# Position by Position: A Nanobody Against an Alba-like Domain Protein

The target is the DNA/RNA-binding protein Alba-like domain-containing protein from Nitrososphaerota.

Target sequence: MSYAMSALIQLTHSGEIIIKARGLSISRAVDVAEIVTKRLGNGAYDIKDIKIDTEKLGTGDEIRSVSTIDIVVAKK

Starting nanobody, numbered sequentially along the chain: QVQLQESGGGLVQPGGSLRLSCAASGTDKLSLNAGWYRQAPGKERELVASIFTGGITIYAESVEGRFTISRDNVKNTLYLQMNSLKPEDTAMYYCRDMIRGSWGQGTQVTVSS

A model of the two together, with the target as the first chain:
């Protein structure tokens, strides 16, 4: 809930925000986007884009992959 | 109690970079939810980047891809890396503990040719 309120505050100032998360935090980022657009925003905002990707972390033989998400939320 | 002190502002040309720091001190650590606001002359203070538990970050569209918020929990410090600076980024920049509501005193960033 506090994440969603902070996102809404940024939305009211800028009209468009990007929520970013990696790995295990991705489900929470989706929750925030859904709460803002479906519960808190009085229908004023939409999810405009979702980009998922993979980041490589580390070097050489210690490279590992982590999933990422960028969620664009903007005024209708 | 948490006291916040910003640093790293200054005068920079368009296209340049600055890294802002917000050192937290006092009896409490900086909260897990913290952010950077800015206020340009004649405008309202706006939240431009925030960071939360788990490393979730939220950016205003106007700074996404150019600004990166991060924190160092050992040093109890919040950072804002600002790249590809534009004249419209000129403002007083404030860090905030978004749980306690505490503000720093601000650091001026001026982008001009």
């Amino acid at each position: 809930m506090s994440y969603a309120m902070s996102a809404l505050i940024q939305l009211t100032h800028s009209g468009e925000i990007i929520i970013k998360a990696r790995g295990l935090s991705i489900s929470r980022a989706v929750d925030v986007a859904e709460i803002v657009t479906k519960r808190l925003g009085n229908g004023a905002y939409d999810i405009k884009d979702i980009k998922i990707d993979t980041e490589k972390l580390g070097t050489g033989d210690e490279i590992r992959s982590v999933s990422t998400i960028d969620i664009v939320v903007a005024k209708k | 109690q948490v006291q916040l002190q910003e640093s790293g502002g200054g005068l920079v040309q368009p296209g340049g970079s600055l890294r802002l720091s917000c050192a937290a001190s006092g009896t409490d650590k900086l909260s897990l939810n913290a952010g950077w606001y800015r206020q340009a002359p004649g405008k309202e203070r706006e939240l431009v980047a925030s960071i939360f538990t788990g490393g979730i970050t939220i950016y205003a569209e106007s700074v996404e891809g150019r600004f990166t918020i991060s924190r160092d929990n050992v040093k109890n410090t919040l950072y804002l890396q600002m790249n590809s600076l534009k004249p419209e980024d000129t403002a007083m920049y404030y860090c905030r503990d978004m749980i306690r509501g505490s503000w720093g005193q601000g650091t001026q960033v001026t982008v001009s040719s």

Every structure and every effect on binding described here comes from a structure prediction model's judgement of the interface, not from a measurement.

## CDR1: position 33

Trial 1. Problem: Asn33 is a polar residue in the binder's CDR1. The parent, meaning the best design so far, is here the starting nanobody. What does N33L do, swapping a polar amide for a greasy side chain?

Solution: The variant ranks worse, so the parent keeps Asn33. In the parent, Asn33 only grazes the target's Ser2 and Tyr3. Leu33 makes firmer contact, but with Ser6 on the same target helix. A likely reason is that a small polar serine offers little reward to a hydrophobic side chain.

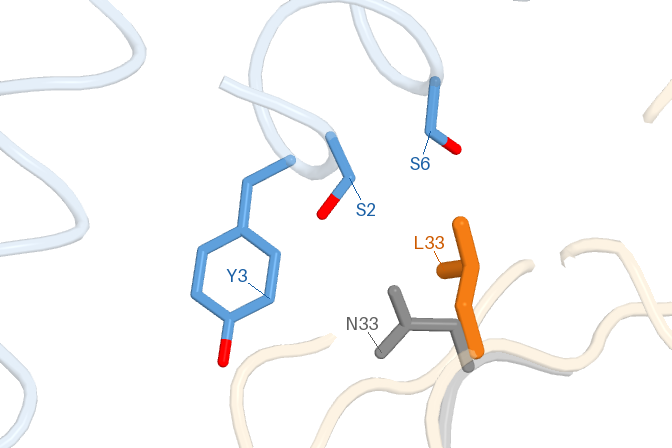
N33L in CDR1, with the old side chain in gray, the new one in orange and the target's Ser2, Tyr3 and Ser6 in blue. Here and below, any dashes link polar atoms that lie close in one sampled model; the discussion ignores those that don't recur across predictions.

## CDR2: the loop and the strand that follows

Trial 2. Problem: Thr53 and Gly55 lie in the CDR2 loop, near the target's Tyr3 and Lys20 respectively. What happens when T53P and G55D are made together?

Solution: The modelled interface improves, and both substitutions are carried into the new parent. Thr53 had a backbone hydrogen bond to Tyr3; Pro53 instead rests its side chain against that residue. Asp55, like Gly55 before it, comes only marginally close to Lys20. Proline's compact nonpolar ring may suit the aromatic face of Tyr3, but the pair was tested as one, so neither substitution can claim the gain.

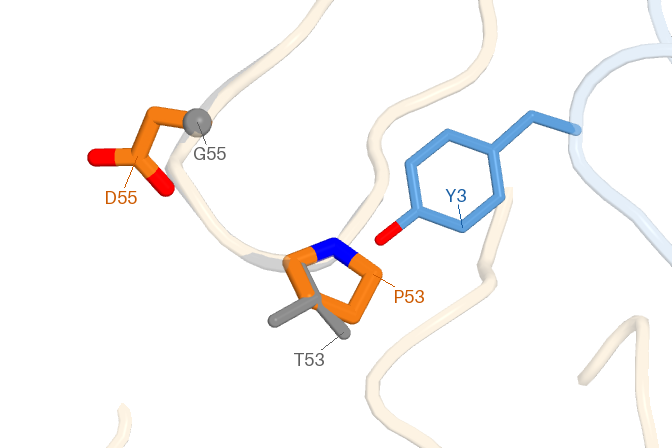
T53P and G55D in CDR2, with the target's Tyr3.

Trial 3. Problem: Phe52 and Tyr59 are both aromatic CDR2 residues, one beside the target's helix and the other beside its strand. F52Y adds a hydroxyl and Y59F removes one. How does the double variant compare?

Solution: It is expected to be a weaker binder, and the parent stands. The two positions themselves look almost unchanged: residue 52 still lies against Tyr3 and Ser6, while residue 59 still pairs its backbone with Ile18 and covers Lys20. The losses are nearby, where Val48's backbone hydrogen bond and Ser50's hydrogen bond, both to the target's Gln10, disappear. Those losses may account for the drop, though which substitution causes them is unknown.

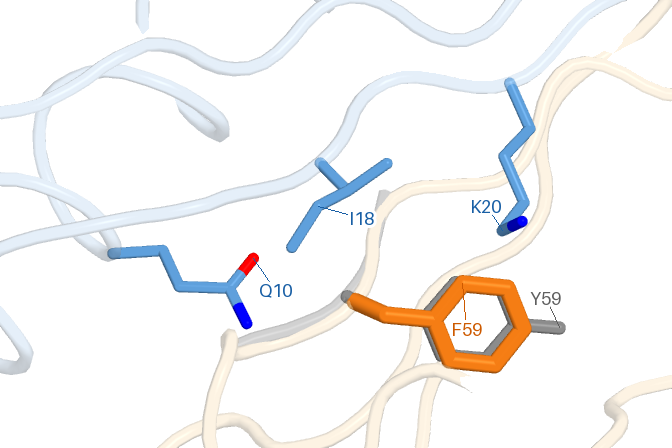
Y59F, one of the two substitutions in this trial, with the target's Gln10, Ile18 and Lys20.

Trial 4. Problem: Ile56, in CDR2, nestles against the target's Tyr3, Ser25 and Arg28. What does I56V do, trimming the side chain while keeping it hydrophobic and branched?

Solution: The predicted effect is close to nil, and the parent retains Ile56. Val56 still touches Tyr3 and Arg28 but gives up Ser25. Meanwhile Pro53 gains a backbone hydrogen bond to Tyr3. The small loss and the small gain may simply offset each other.

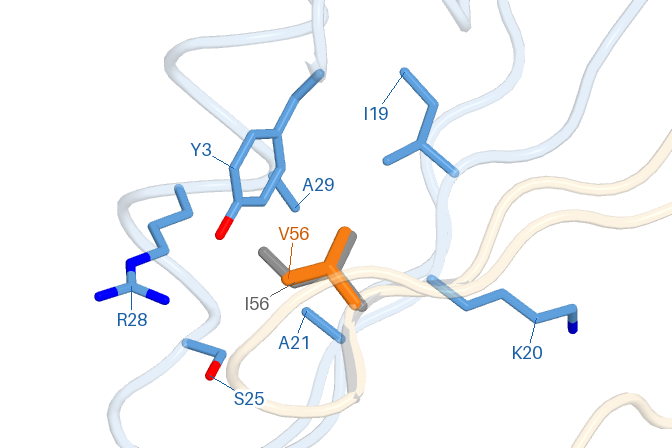
I56V in CDR2, with surrounding target residues including Tyr3, Ser25 and Arg28.

## CDR1: position 34

Trial 5. Problem: Ala34 follows Asn33 in CDR1 but has no lasting contact with the target. Does A34L, a much bulkier hydrophobic side chain, change anything?

Solution: The variant ranks level with its parent and is not carried forward. Leu34 finds no steady partner on the target either. With no contact made or lost, a neutral prediction is unsurprising.

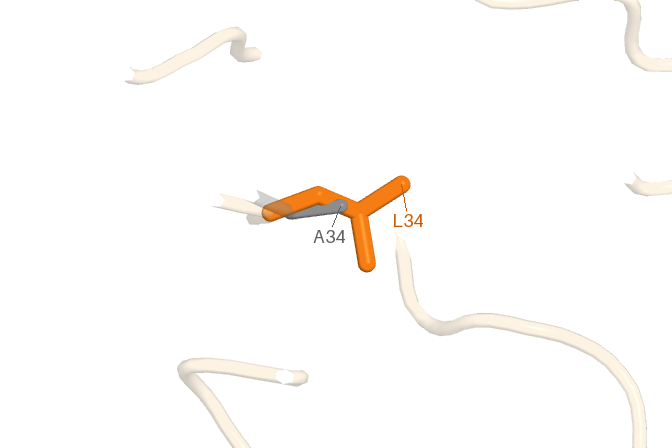
A34L in CDR1, where no target residue is close enough to be drawn.

## CDR2: the strand edge and the loop base

Trial 6. Problem: Tyr59 pairs its backbone with the target's Ile18 and lays its ring against Lys20. What does Y59Q do, replacing the aromatic ring with a flexible polar amide?

Solution: The modelled interface deteriorates sharply, and Tyr59 stays. Gln59 keeps the backbone pairing and touches both Ile18 and Lys20, so contact is not lost at the position itself. Next door, however, the binder's Glu64 no longer packs against Lys20. The inference is that an aromatic ring covers the long lysine side chain better than an amide does.

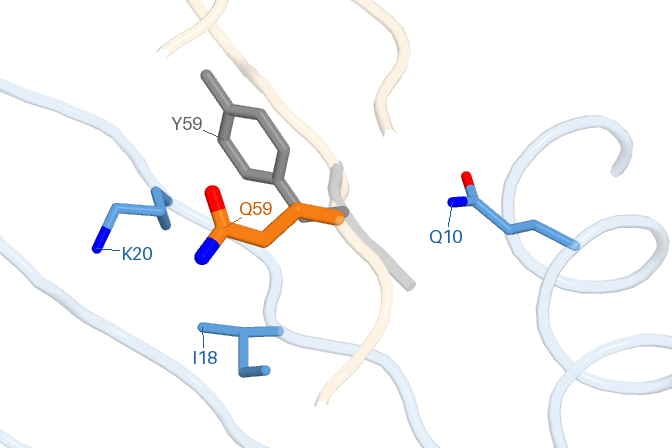
Y59Q in CDR2, with the target's Gln10, Ile18 and Lys20.

Trial 7. Problem: I56K returns to the position beside Tyr3, Ser25 and Arg28, this time placing a positive charge there. How does the interface respond?

Solution: This variant ranks far worse, and the parent keeps Ile56. The model does not settle on a trustworthy placement for the altered interface, so new contacts cannot be read from it. Putting lysine's charge near the like-charged Arg28, in place of a hydrophobic side chain, is a plausible cause.

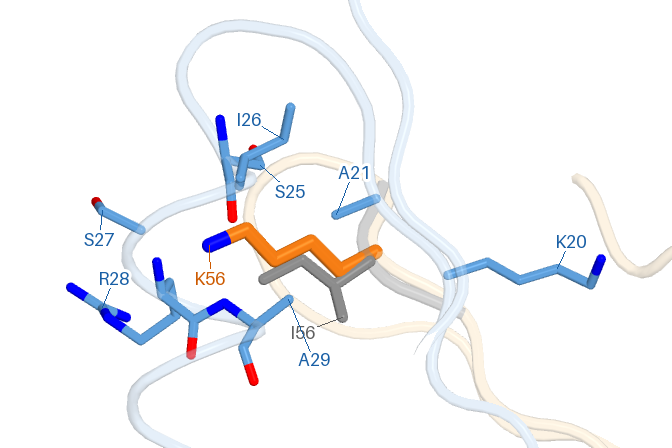
I56K laid onto the earlier design's pose, with nearby target residues including Lys20, Ser25 and Arg28.

Trial 8. Problem: Ser50 sits at the start of CDR2 and hydrogen-bonds to the target's Gln10. What does S50I do, exchanging a small polar residue for a larger hydrophobic one?

Solution: The predicted effect is negative, and Ser50 remains. Ile50 cannot make the side-chain hydrogen bond and finds only glancing contact with Ser6. Two backbone hydrogen bonds vanish as well: Val48 to Gln10 and Glu61 to Glu16. The added bulk may disturb the way the neighbouring backbone meets the target.

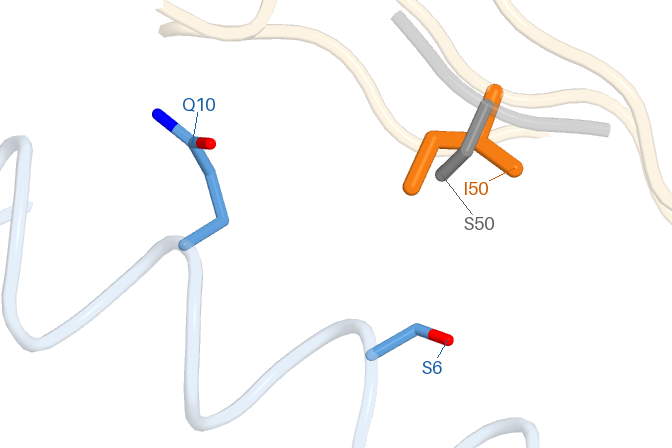
S50I in CDR2, with the target's Ser6 and Gln10.

## CDR3: position 98

Trial 9. Problem: Met98 belongs to the binder's short CDR3 and lies at the margin of contact with the target's Ser6. How much does M98S, a smaller and more polar side chain, matter?

Solution: A great deal, according to the model: the variant is expected to be a much weaker binder, and Met98 is kept. Ser98 has no steady contact with the target, and Val48 loses its backbone hydrogen bond to Gln10. These modest changes do not fully explain so large a drop.

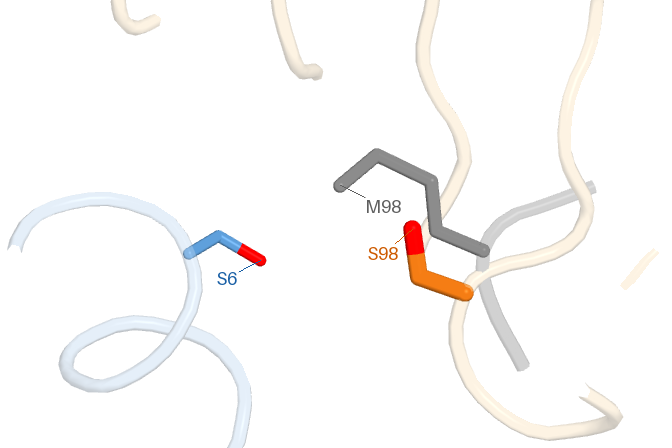
M98S in CDR3, with the target's Ser6.

## CDR2: polar and aromatic neighbours

Trial 10. Problem: Pro53 lies against the target's Tyr3, while Tyr59 covers Lys20. What follows from making P53L and Y59R together?

Solution: The double variant falls far behind the parent and is dropped. No reliable arrangement of the interface emerges, so the fate of the individual contacts is unclear. Arginine facing Lys20 would set two positive charges near each other, which may contribute, but this trial cannot separate that from the effect of Leu53.

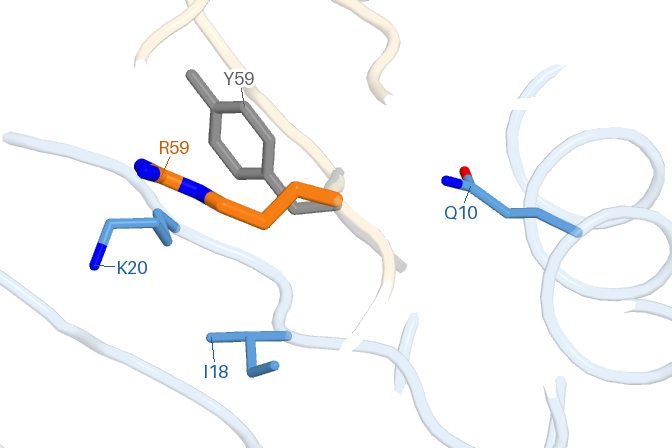
Y59R, one of the two substitutions in this trial, with the target's Gln10, Ile18 and Lys20.

Trial 11. Problem: S50Q keeps position 50 polar but makes the side chain considerably longer. Is polarity enough beside Gln10?

Solution: Apparently not, since the modelled interface deteriorates and the parent is unchanged. Gln50 loses the hydrogen bond to Gln10 and merely brushes Ser6. Val48's backbone hydrogen bond to Gln10 goes too, while Pro53 gains one to Tyr3. Size is the probable difficulty, as with isoleucine here.

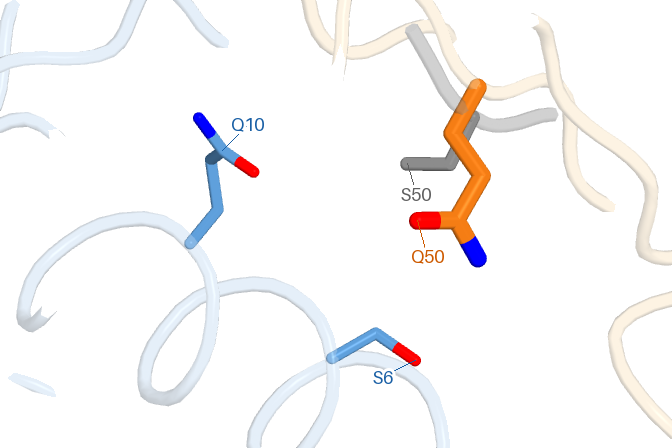
S50Q in CDR2, with the target's Ser6 and Gln10.

Trial 12. Problem: Phe52 places its ring against the target's Tyr3 and Ser6. What does F52G do, removing the side chain altogether?

Solution: The variant ranks better and becomes the new parent. Gly52 gives up the ring's packing but makes a backbone hydrogen bond to Tyr3. Ser50 now hydrogen-bonds to Tyr3 through both backbone and side chain, and Ile51 joins through its backbone. Ile56's contact with Ser25 is the price. Removing the bulky ring probably lets this stretch of CDR2 settle closer to Tyr3.

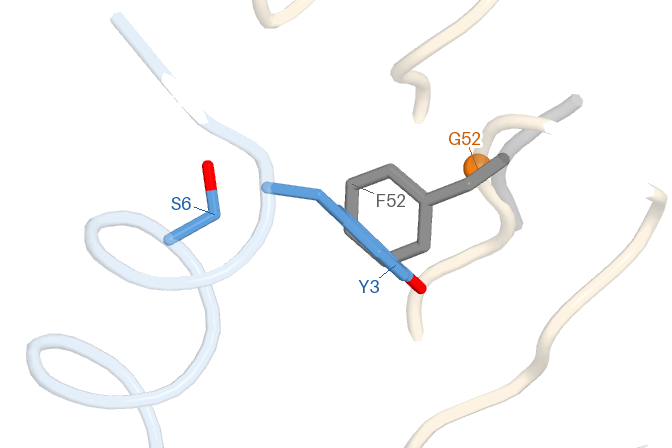
F52G in CDR2, with the target's Tyr3 and Ser6.

Trial 13. Problem: G52F restores the ring at position 52, and D55F adds another on the side of the loop near Lys20. What do two phenylalanines do together?

Solution: The predicted effect is strongly negative, and the parent keeps Gly52 and Asp55. Phe52 again packs against Tyr3 and Ser6, while Phe55 lies only loosely near Lys20, Ala21 and Arg22. Asn33 gains a hydrogen bond to Ser2, and Glu46 and Leu47 gain contacts with His13. Against this, the hydrogen bonds from Ser50 and Ile51 to Tyr3 are lost. Bulk at position 52 may be displacing them, but the trial does not isolate either substitution.

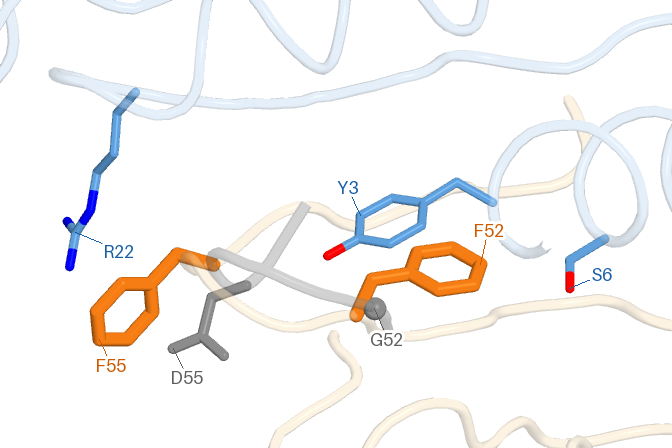
G52F and D55F in CDR2, with the target's Tyr3, Ser6 and Arg22.

Trial 14. Problem: In the current parent, Ser50 hydrogen-bonds to Tyr3. What does S50F do, offering that tyrosine an aromatic partner instead?

Solution: The variant ranks far worse, and Ser50 stays. Phe50 does pack on Tyr3 and Ser6, and Ile56 regains Ser25. Yet both of Ser50's hydrogen bonds to Tyr3 disappear, along with backbone hydrogen bonds from Ile51 to Tyr3 and Val48 to Gln10, and Pro53 leaves Arg28. The ring is probably too large for this spot.

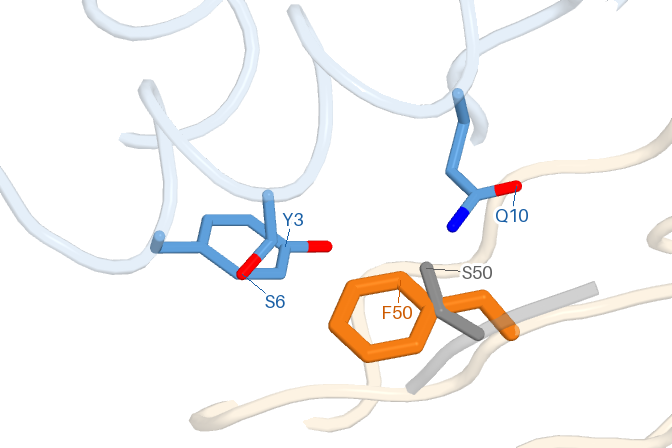
S50F in CDR2, with the target's Tyr3, Ser6 and Gln10.

Trial 15. Problem: Y59R now appears alone, with Pro53 left in place. What does arginine do opposite Lys20?

Solution: By itself it is predicted to weaken binding severely, and Tyr59 is retained. Arg59 preserves the backbone pairing with Ile18 and still lies along Lys20, but it brings one positive charge up to another. Glu64 also stops packing on Lys20, and Val48 loses its backbone hydrogen bond to Gln10. Charge repulsion, together with the missing aromatic ring, is a reasonable explanation.

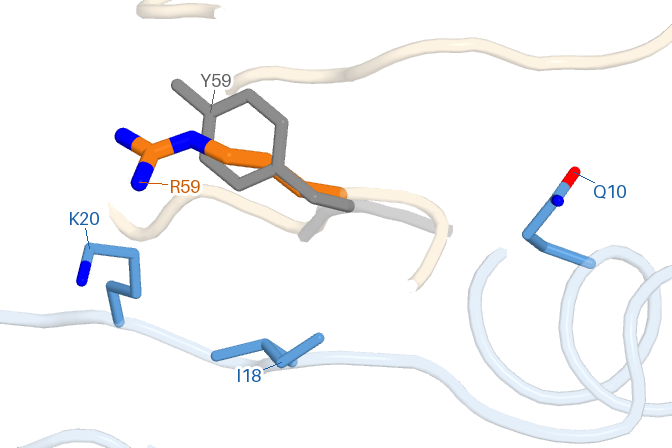
Y59R in CDR2, with the target's Gln10, Ile18 and Lys20.

Trial 16. Problem: Ile56 now touches Tyr3, Arg28 and Ala29 and has a backbone hydrogen bond to Tyr3. Does I56L, which only changes the hydrophobic shape, shift the balance?

Solution: Hardly at all; the two designs rank about equal, and the parent keeps Ile56. Leu56 holds all those contacts and reaches Ile19 and Ala21 as well. Why the extra contacts bring no predicted gain is not evident from the model.

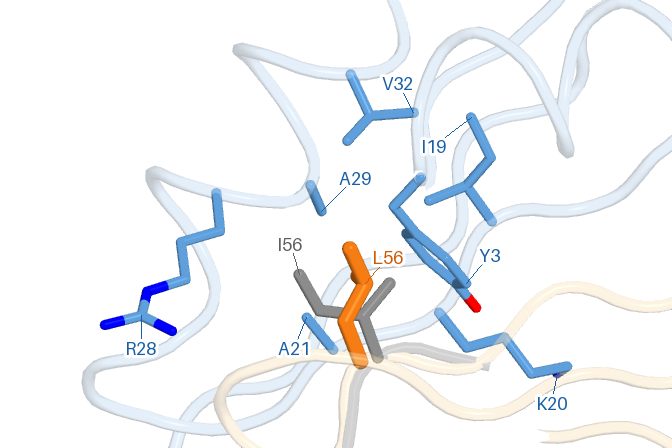
I56L in CDR2, with surrounding target residues including Tyr3, Ile19, Ala21 and Arg28.

## CDR1: position 33 in a changed setting

Trial 17. Problem: N33L is made again, but the parent now carries Gly52, Pro53 and Asp55. Asn33 barely reaches the target's Met1 and Tyr3. What does leucine do in these surroundings?

Solution: The modelled interface improves, and Leu33 is carried forward. Leu33 now packs on Tyr3, whereas in trial 1 it met Ser6. Ile56 also recovers Ser25. The gain comes despite losing three backbone hydrogen bonds: Val48 to Gln10, and Ile51 and Gly52 to Tyr3. Tyr3's aromatic ring is likely a better partner for leucine than a serine is.

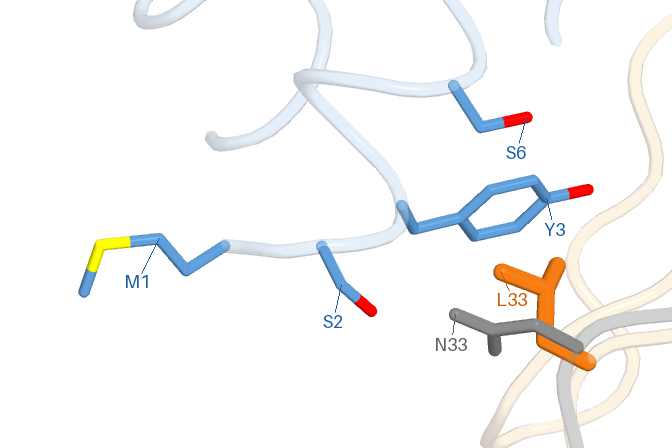
N33L in CDR1, with the target's Met1, Ser2, Tyr3 and Ser6.

The overall best design is therefore this last variant, carrying N33L, F52G, T53P and G55D. It is predicted to be a far stronger binder than the starting nanobody, and its modelled interface is confident.

Final sequence: QVQLQESGGGLVQPGGSLRLSCAASGTDKLSLLAGWYRQAPGKERELVASIGPGDITIYAESVEGRFTISRDNVKNTLYLQMNSLKPEDTAMYYCRDMIRGSWGQGTQVTVSS

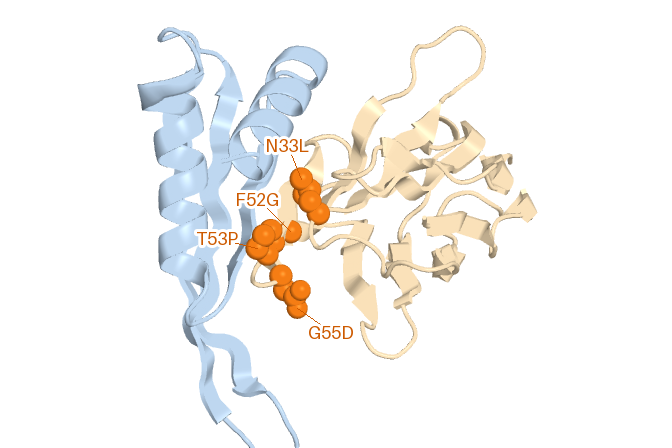
The whole final complex, with the target in pale blue, the binder in pale orange and the side chains that differ from the start as orange spheres.

## What this target wants from a binder

The predictions favor a CDR2 that fits closely around the target's Tyr3. Position 50 should stay small and polar: serine hydrogen-bonds there, while isoleucine, glutamine and phenylalanine all rank lower. Glycine suits position 52, and bulk there looks unhelpful, although both aromatic variants were tested alongside other changes. Proline at 53 and aspartate at 55 arrived together, so their separate value is unknown.

Position 56 wants a hydrophobic side chain but is relaxed about its shape: isoleucine, valine and leucine rank alike, while lysine beside Arg28 is best avoided. Position 59 favors tyrosine over Lys20; glutamine and arginine both fare much worse, and phenylalanine was never tested alone. Nearby, Glu64 forms a modelled salt bridge with Lys20, so negative charge fits there and added positive charge does not.

In CDR1, leucine at 33 is favored when it can meet Tyr3, a benefit that depends on the surrounding loop. Position 34 makes no steady contact and matters little in the one change tried. In CDR3, Met98 is worth keeping over serine, even though its contacts do not show why.

Finally, backbone pairing by Thr57, Tyr59 and Glu61 with the target's strand runs through the final model. It appears necessary but not sufficient: variants at position 59 kept their pairing with Ile18 and still ranked far worse.